The target was a DUF4286 family protein from Emticicia.

Target sequence: MKKLALLLLIGFMAYQPSYAQKDAYVIMDIVKVKNGLWNEALYFFENNWKLYREDAIKQGIISSYKLLVNKADSVSNNIVLITEYPDSLSYRKSEENFRPILKKFRPNGPAYLNEKKRNDFMEIVVFNSYRVWTDDKEKRK

Starting binder sequence: QEEEYDEEEFRERLSQLTPEQRKQFNEWMGESDEGGLAFSNIYYMMRKLDEFYEKLEENGELQ

Here is the predicted structure of the unmutated complex.
Amino acid sequence: MKKLALLLLIGFMAYQPSYAQKDAYVIMDIVKVKNGLWNEALYFFENNWKLYREDAIKQGIISSYKLLVNKADSVSNNIVLITEYPDSLSYRKSEENFRPILKKFRPNGPAYLNEKKRNDFMEIVVFNSYRVWTDDKEKRK
Amino acid sequence: QEEEYDEEEFRERLSQLTPEQRKQFNEWMGESDEGGLAFSNIYYMMRKLDEFYEKLEENGELQ
């Protein structure tokens, strides 16, 4: 029967390492919105940054993401971009792992709302990494 | 053995640039493909910073 041959084929799968869970690794970028171009900045992140992360979650490359904006009455012009990796190895391989995703969805470069370039509407002002000290995921395991 | 990268080294090297050079670095990063935002990787950022320092040296702008 074909079921026996399938079981033999499954035996080729590689064993996974056991250390990934306690090494969750978070990257935070703070981006300043320039020239009042909020529509251009949000379009860029929603149609590129978010798109890549939705696929990265499906592949297990990242665990979660958040895109945060200031409150409506804030004088700050910041967008906060948060990406959580399951471990430091996944983070170290992020360029390698994200490149195929970029080619799959944006082979000709990122989508823009209009003719404004990235330097017109945003500037990276903070880049930091963090280990998760605690969160509600501890309750699930 | 788990490896941990120290972002303080990146910030220290970035702080050795003048304010105008830091602005130029950020603009240059925005002209490259995703400028690091697609995957916000410190190893990628360090490599790009090395390339930027090489450009400054070639142009005689390291003072």

All structures and effects on binding described here were computed rather than measured, with each verdict resting on how a structure prediction model judged the interface.

## Variant 1: N41Y

The replacement N41Y, in the binder loop just before helix 3, ranked worse than the starting design. The asparagine had hydrogen-bonded to target S94 and to the backbone of target Y91. With tyrosine, the binder could not be placed reliably, so its new contacts were unknown. The ring may have been too large for this polar site, and the starting sequence remained the working design.

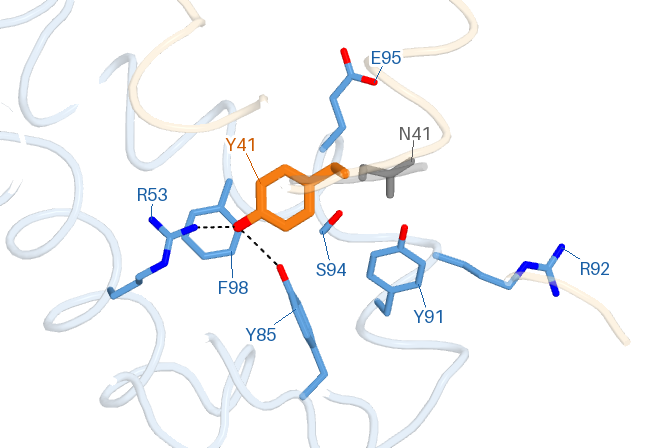
N41Y beside target Y91, S94 and E95, with the old side chain in gray, the new one in orange and target residues in blue. Only one of the repeated predictions is pictured each time, with dashes for its possible hydrogen bonds; the text follows the consensus of the predictions, so the two can differ.

## Variant 2: E7F and M29V

Pairing E7F in binder helix 1 with M29V in helix 2 was strongly favored by the calculation. Glutamate 7 had lain against target F127 and S129, hydrogen-bonding to the serine. Phenylalanine gave up that bond but covered a wider patch that added target I27, Y91 and N128. Nearby, binder E3 gained contact with target Y25 and S88, and binder F10 with target F127.

Methionine 29 had only grazed target R118, and valine found no lasting contact. An aromatic ring settling on a largely hydrophobic surface was therefore the likelier explanation, although the replacements were not tested separately. Both entered the working design.

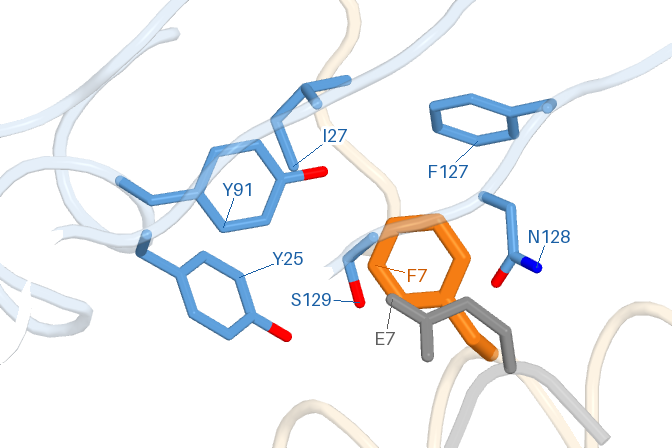
E7F among target I27, Y91, F127, N128 and S129.

## Variant 3: E31L and E34T

A variant carrying E31L in binder helix 2 and E34T in the loop ranked far worse than the working design. Glutamate 31 had brushed target N119, whereas leucine had no consistent partner. Threonine 34 sat more firmly against target L102 than glutamate had. Farther away, binder R11 traded its hydrogen bond to target N128 for one to the F127 backbone, and binder E3 left target S88. These small shifts did not readily explain so large a drop. Neither replacement was kept.

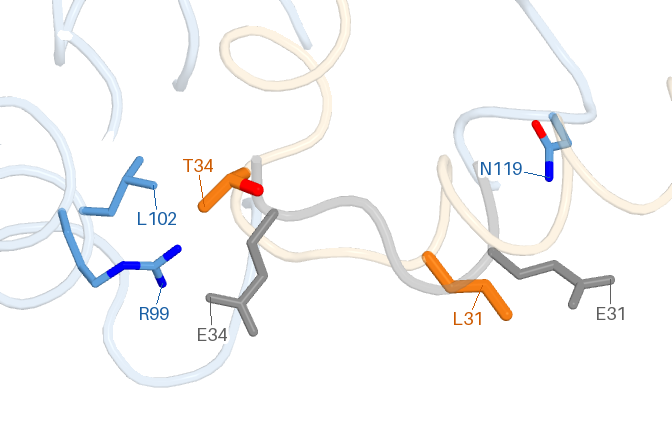
E34T and E31L with target R99, L102 and N119.

## Variant 4: L37N

The calculation disfavored L37N in the binder loop. Leucine had nestled among target D29, F45, R118, M122 and I124. Asparagine instead lay against target Y52 and L102 and hydrogen-bonded to R53, while neighboring binder A38 lost its own contacts with Y52 and R53. A polar amide was probably a poor match for the greasy side chains around the leucine, leading the loop to rearrange. Leucine stayed.

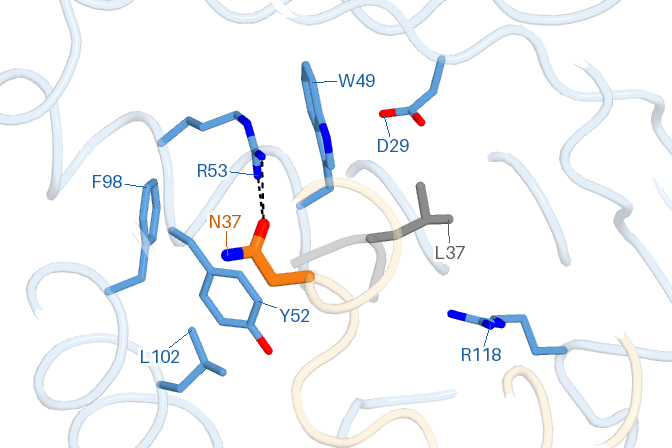
L37N with target D29, Y52, R53, L102 and R118.

## Variant 5: F7Y and A38I

Together, F7Y in binder helix 1 and A38I in the loop ranked far worse, and both were discarded. Tyrosine kept most of the phenylalanine's partners and added a hydrogen bond to target Y91, but lost target I27. Isoleucine reproduced the alanine's contacts with target Y52, L102 and R53. Elsewhere, the backbone of binder E27 lost its hydrogen bond to target N119. A hydroxyl near a hydrophobic patch or a branched side chain crowding the loop could have been responsible, but the pairing left this unresolved.

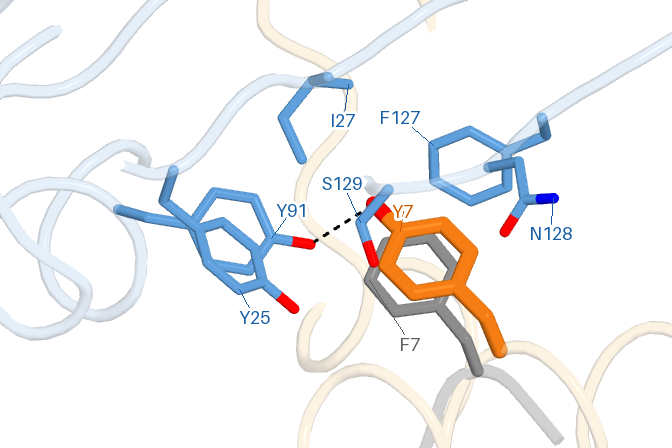
F7Y beside target I27, Y91, F127, N128 and S129.

## Variant 6: E34I

The binder loop replacement E34I ranked below the working design. Glutamate had only skimmed target L102, while isoleucine rested against both L102 and P110. Binder E3 again lost contact with target S88. Added hydrophobic contact thus brought no predicted benefit, perhaps because this part of the loop was better served by a charged, well-solvated side chain. Glutamate was retained.

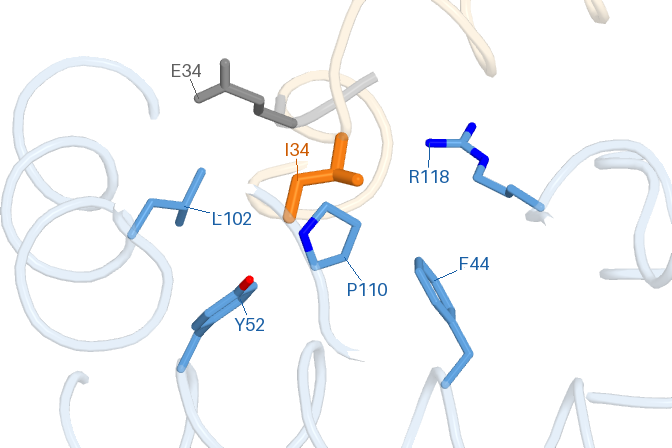
E34I near target Y52, L102 and P110.

## Variant 7: E4I and S40F

Combining E4I in binder helix 1 with S40F in the loop was heavily disfavored. Position 4 made only glancing contact with the target before and after. Serine 40 had hydrogen-bonded to target D29 and, through its backbone, to target Y91. Phenylalanine exchanged these bonds for nonpolar contact with target I124 and F127, and binder F10 and L37 lost touch with target F127 and D29, respectively. A bulky ring in a small polar site was a plausible cause, though E4I could have contributed. The pair was dropped.

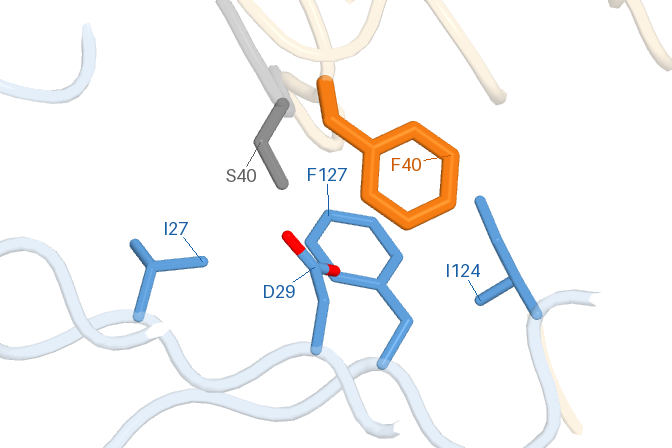
S40F with target I27, D29, I124 and F127.

## Variant 8: G30F

With G30F in helix 2, the binder ranked better. Glycine had scarcely reached target R118 and N119. Phenylalanine lay against both, extended to target M122 and I124, and made a backbone hydrogen bond to R118. Binder N26 also gained contact with target E123 and a hydrogen bond to the I124 backbone, and binder D33 formed a salt bridge with target R99. The ring appeared to cover hydrophobic surface that glycine had left open. G30F joined the working design.

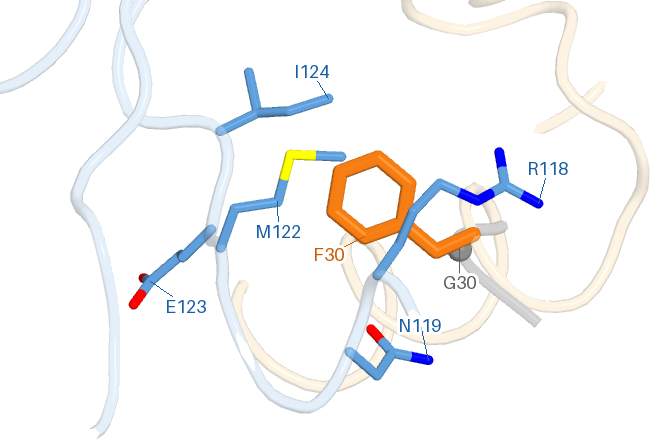
G30F beside target R118, N119, M122, E123 and I124.

## Variant 9: S40H

Introducing S40H into the binder loop gave a far worse ranking. Histidine preserved the serine's hydrogen bonds to target D29 and Y91 and also pressed against target D29, I124 and F127. In helix 2, however, binder N26 lost its contact with target E123 and its bond to the I124 backbone, and binder F30 no longer lay against target R118. The larger side chain may have displaced neighboring parts of the interface even while satisfying its own partners. Serine remained.

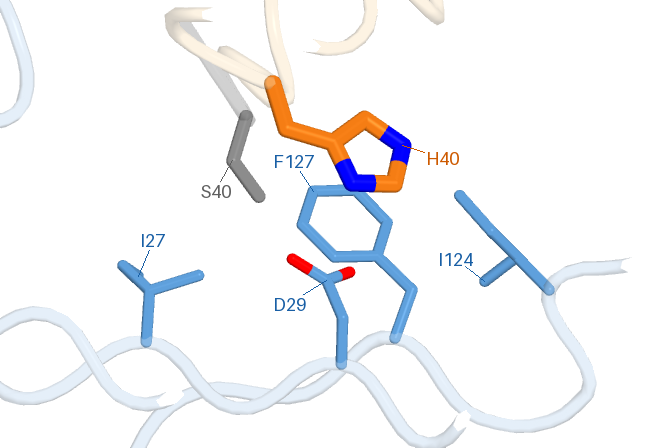
S40H among target I27, D29, I124 and F127.

## Variant 10: E3L

The calculation favored E3L, near the start of binder helix 1. Glutamate had contacted target Y25 and formed a salt bridge with target R92. Leucine gave up the charge pair but fitted against target Y25, S88, Y91 and R92. Binder E4 gained a salt bridge with target R131, and the backbone of binder L37 a hydrogen bond to target W49. A nonpolar side chain seemed to suit the tyrosine rings well enough to outweigh the lost salt bridge. E3L was carried forward.

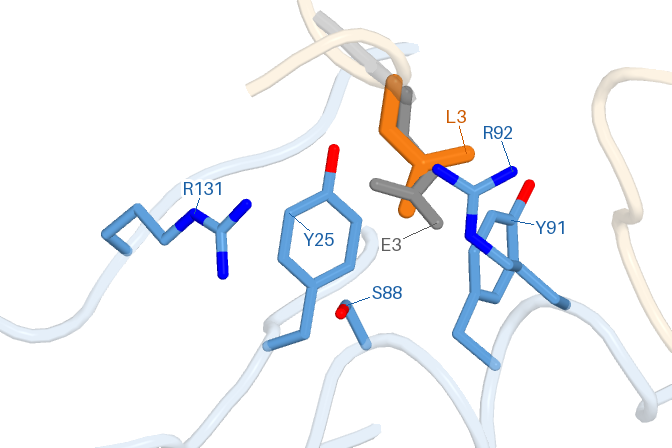
E3L with target Y25, S88, Y91, R92 and R131.

## Variant 11: Y43H

Y43H, in binder helix 3, left the ranking essentially unchanged. Tyrosine had hydrogen-bonded to target R92, which the shorter histidine only brushed. Backbone hydrogen bonds from binder E27 to target N119 and from binder L37 to target W49 also disappeared. These interactions apparently contributed little to predicted binding. With no advantage to the replacement, the working design kept tyrosine.

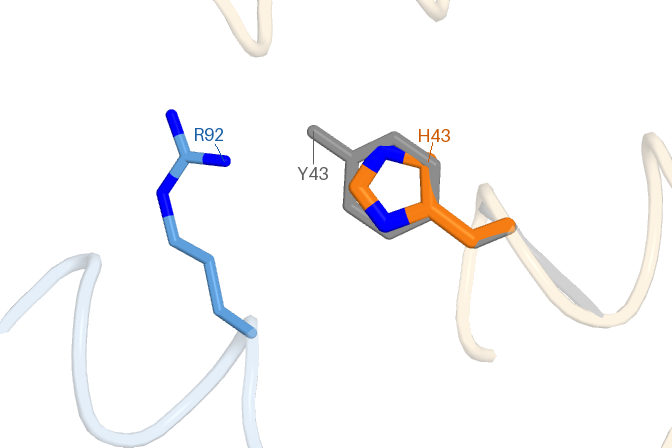
Y43H next to target R92.

## Variant 12: S40Q

The binder loop variant S40Q ranked worse and was set aside. Like serine, glutamine hydrogen-bonded to target D29 and, through its backbone, to target Y91. The losses lay elsewhere: binder N26, E34 and L37 no longer rested against target E123, Y52 and D29, respectively. Taken with the histidine and phenylalanine variants, this suggested that position 40 needed small size as well as the ability to hydrogen-bond.

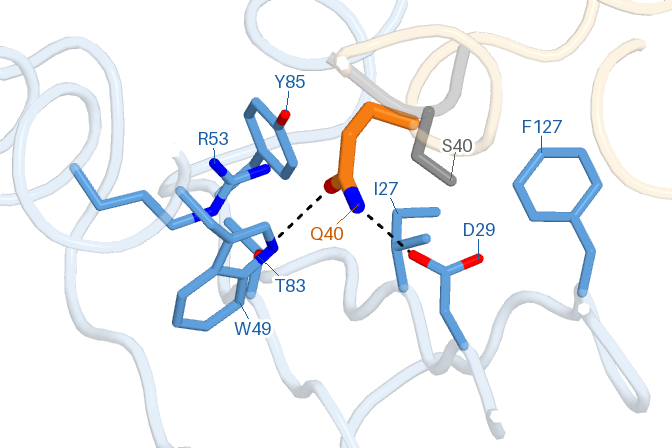
S40Q with target D29, W49, R53, Y85 and F127.

## Variant 13: F7M

In binder helix 1, F7M was disfavored by the calculation. Phenylalanine had spanned target Y91, F127, N128 and S129, whereas methionine reached only F127 and S129. A new backbone hydrogen bond from binder F39 to target Y85 did not compensate. Hydrophobicity alone seemed insufficient here, since a flat, rigid ring could cover surface that the flexible methionine missed. Phenylalanine was kept.

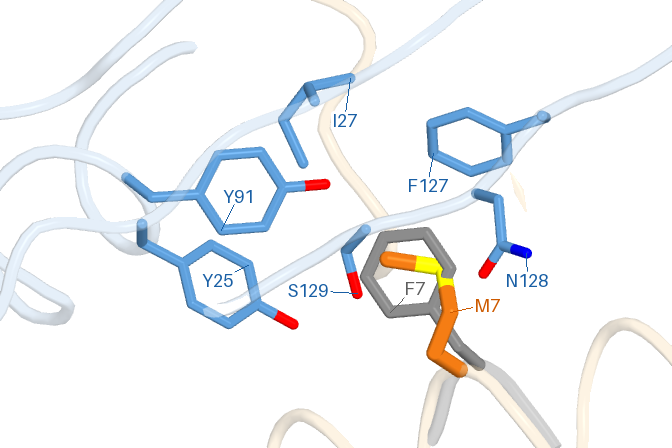
F7M near target Y91, F127, N128 and S129.

## Variant 14: Y44R

Making the replacement Y44R in binder helix 3 lowered the ranking. Tyrosine had leaned on target E95, and arginine kept that contact while adding a salt bridge. However, binder D33 lost its salt bridge with target R99, and binder E34 its hydrogen bond to target Y52. Binder R47 already paired with target E95 and sat close to R99, so another arginine may have concentrated too much positive charge. Tyrosine stayed in the working design.

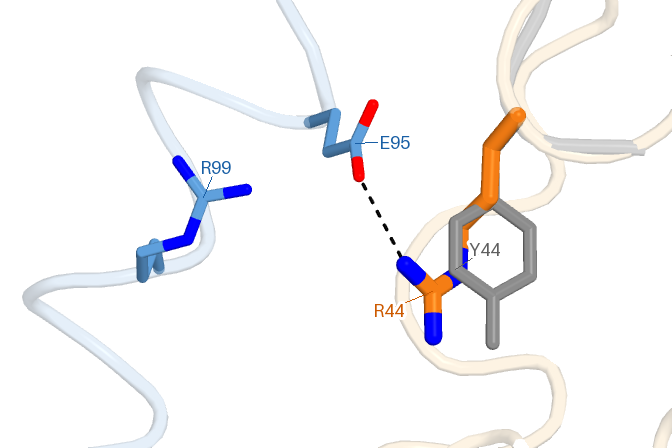
Y44R beside target E95 and R99.

## Variant 15: E4R and N41K

E4R in binder helix 1, together with N41K in the loop, ranked far below the working design. Arginine 4 lost the glutamate's salt bridge with target R131 and only grazed target Y25. Asparagine 41 had hydrogen-bonded to target S94 and the backbones of Y91 and R92. Lysine lay against target S94 and E95 without those bonds, with its positive charge near target R53. The binder also shifted on the target. Either replacement could have hurt, since each put a positive charge near a target arginine's patch, and neither was adopted.

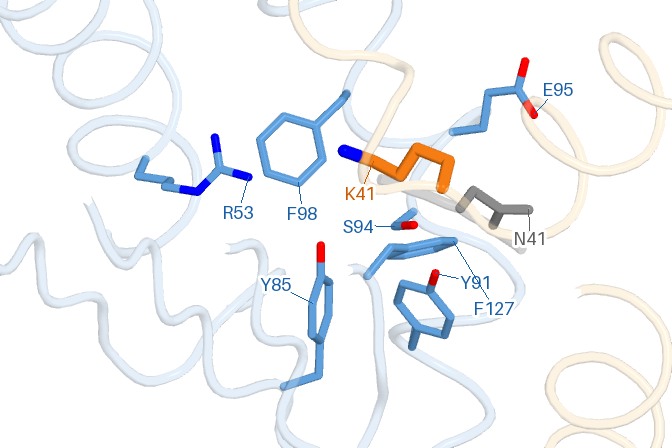
N41K among target R53, Y91, S94 and E95.

## Variant 16: E31M and F39D

The calculation disfavored the combination of E31M in binder helix 2 and F39D in the loop. Position 31 remained at the fringe of target N119. Phenylalanine 39 had lain along target S94, E95, F98 and R99. Aspartate lost R99 and exchanged a backbone hydrogen bond with S94 for a bond to the E95 backbone, while binder D33 switched its salt bridge from target R99 to R118. A carboxylate beside target E95 and F98 probably fitted less well than a ring, although its effect was not isolated. Both replacements were left out.

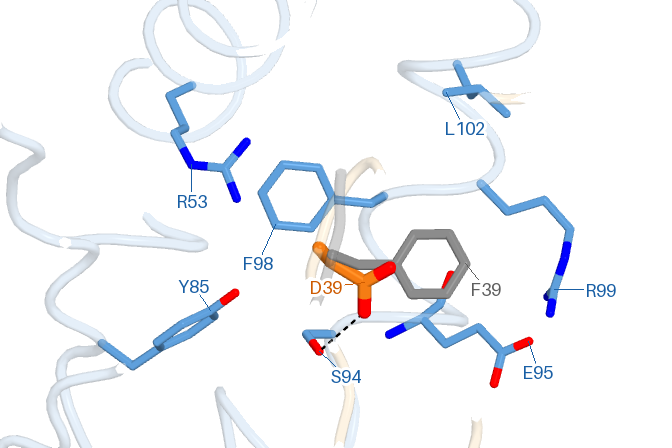
F39D with target S94, E95, F98 and R99.

## Variant 17: L37I

The binder loop replacement L37I ranked about level with the working design. Isoleucine retained the leucine's contacts with target D29, F45, M122 and I124, gained F44 and L81, and lost V31 and the backbone hydrogen bond to W49. Set against the asparagine variant, this suggested that the pocket depended more on nonpolar character than on exact shape. Leucine was retained.

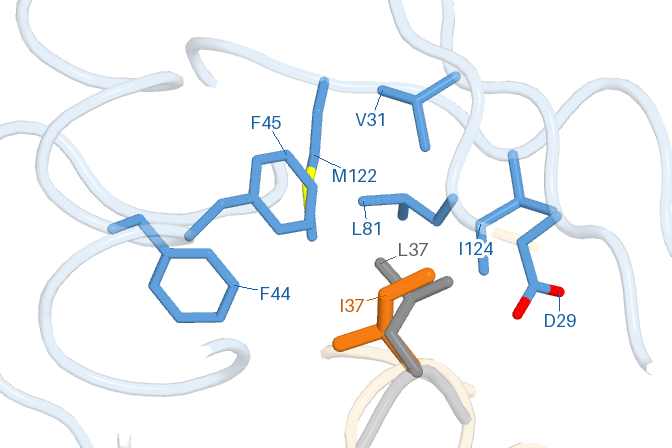
L37I among target D29, V31, F44, F45, L81, M122 and I124.

## The final design and what the predictions favored

The best design carried E3L, E7F, M29V and G30F. It ranked far better than the start, and its interface was predicted with confidence.

Final binder sequence: QELEYDFEEFRERLSQLTPEQRKQFNEWVFESDEGGLAFSNIYYMMRKLDEFYEKLEENGELQ

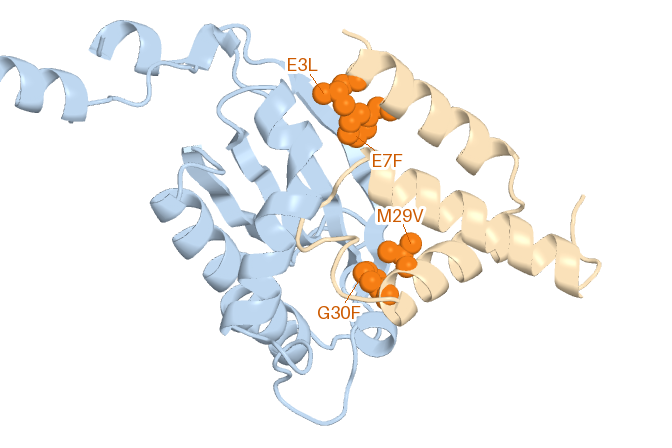
The whole final complex, with the target in pale blue, the binder in pale orange and side chains that differ from the start as orange spheres.

On binder helices 1 and 2, the predictions favored hydrophobic side chains at particular patches: leucine at position 3 against target Y25 and Y91, phenylalanine at 7 against target Y91 and F127, and phenylalanine at 30 against target M122 and I124. Polar contacts flanked them, joining binder E4, R11 and N26 to target R131, N128 and the I124 backbone, respectively.

In the binder loop, they favored keeping the original chemistry. That meant an aliphatic leucine or isoleucine at 37, a small serine at 40 for target D29, and asparagine at 41 for target S94 and the nearby backbone. Alanine at 38 and phenylalanine at 39 also appeared worth preserving, though that evidence came only from paired replacements. In helix 3, position 43 tolerated histidine, while position 44 ranked better with tyrosine than with arginine.

The predictions argued against extra bulk at binder positions 40 and 41, a polar side chain at 37, loss of the ring at 7 or the glutamate at 34, and added positive charge near the target's arginines. A new local contact often ranked worse when contacts elsewhere were lost with it, so the calculation favored side chains that suited their own patch while leaving the rest of the interface largely in place.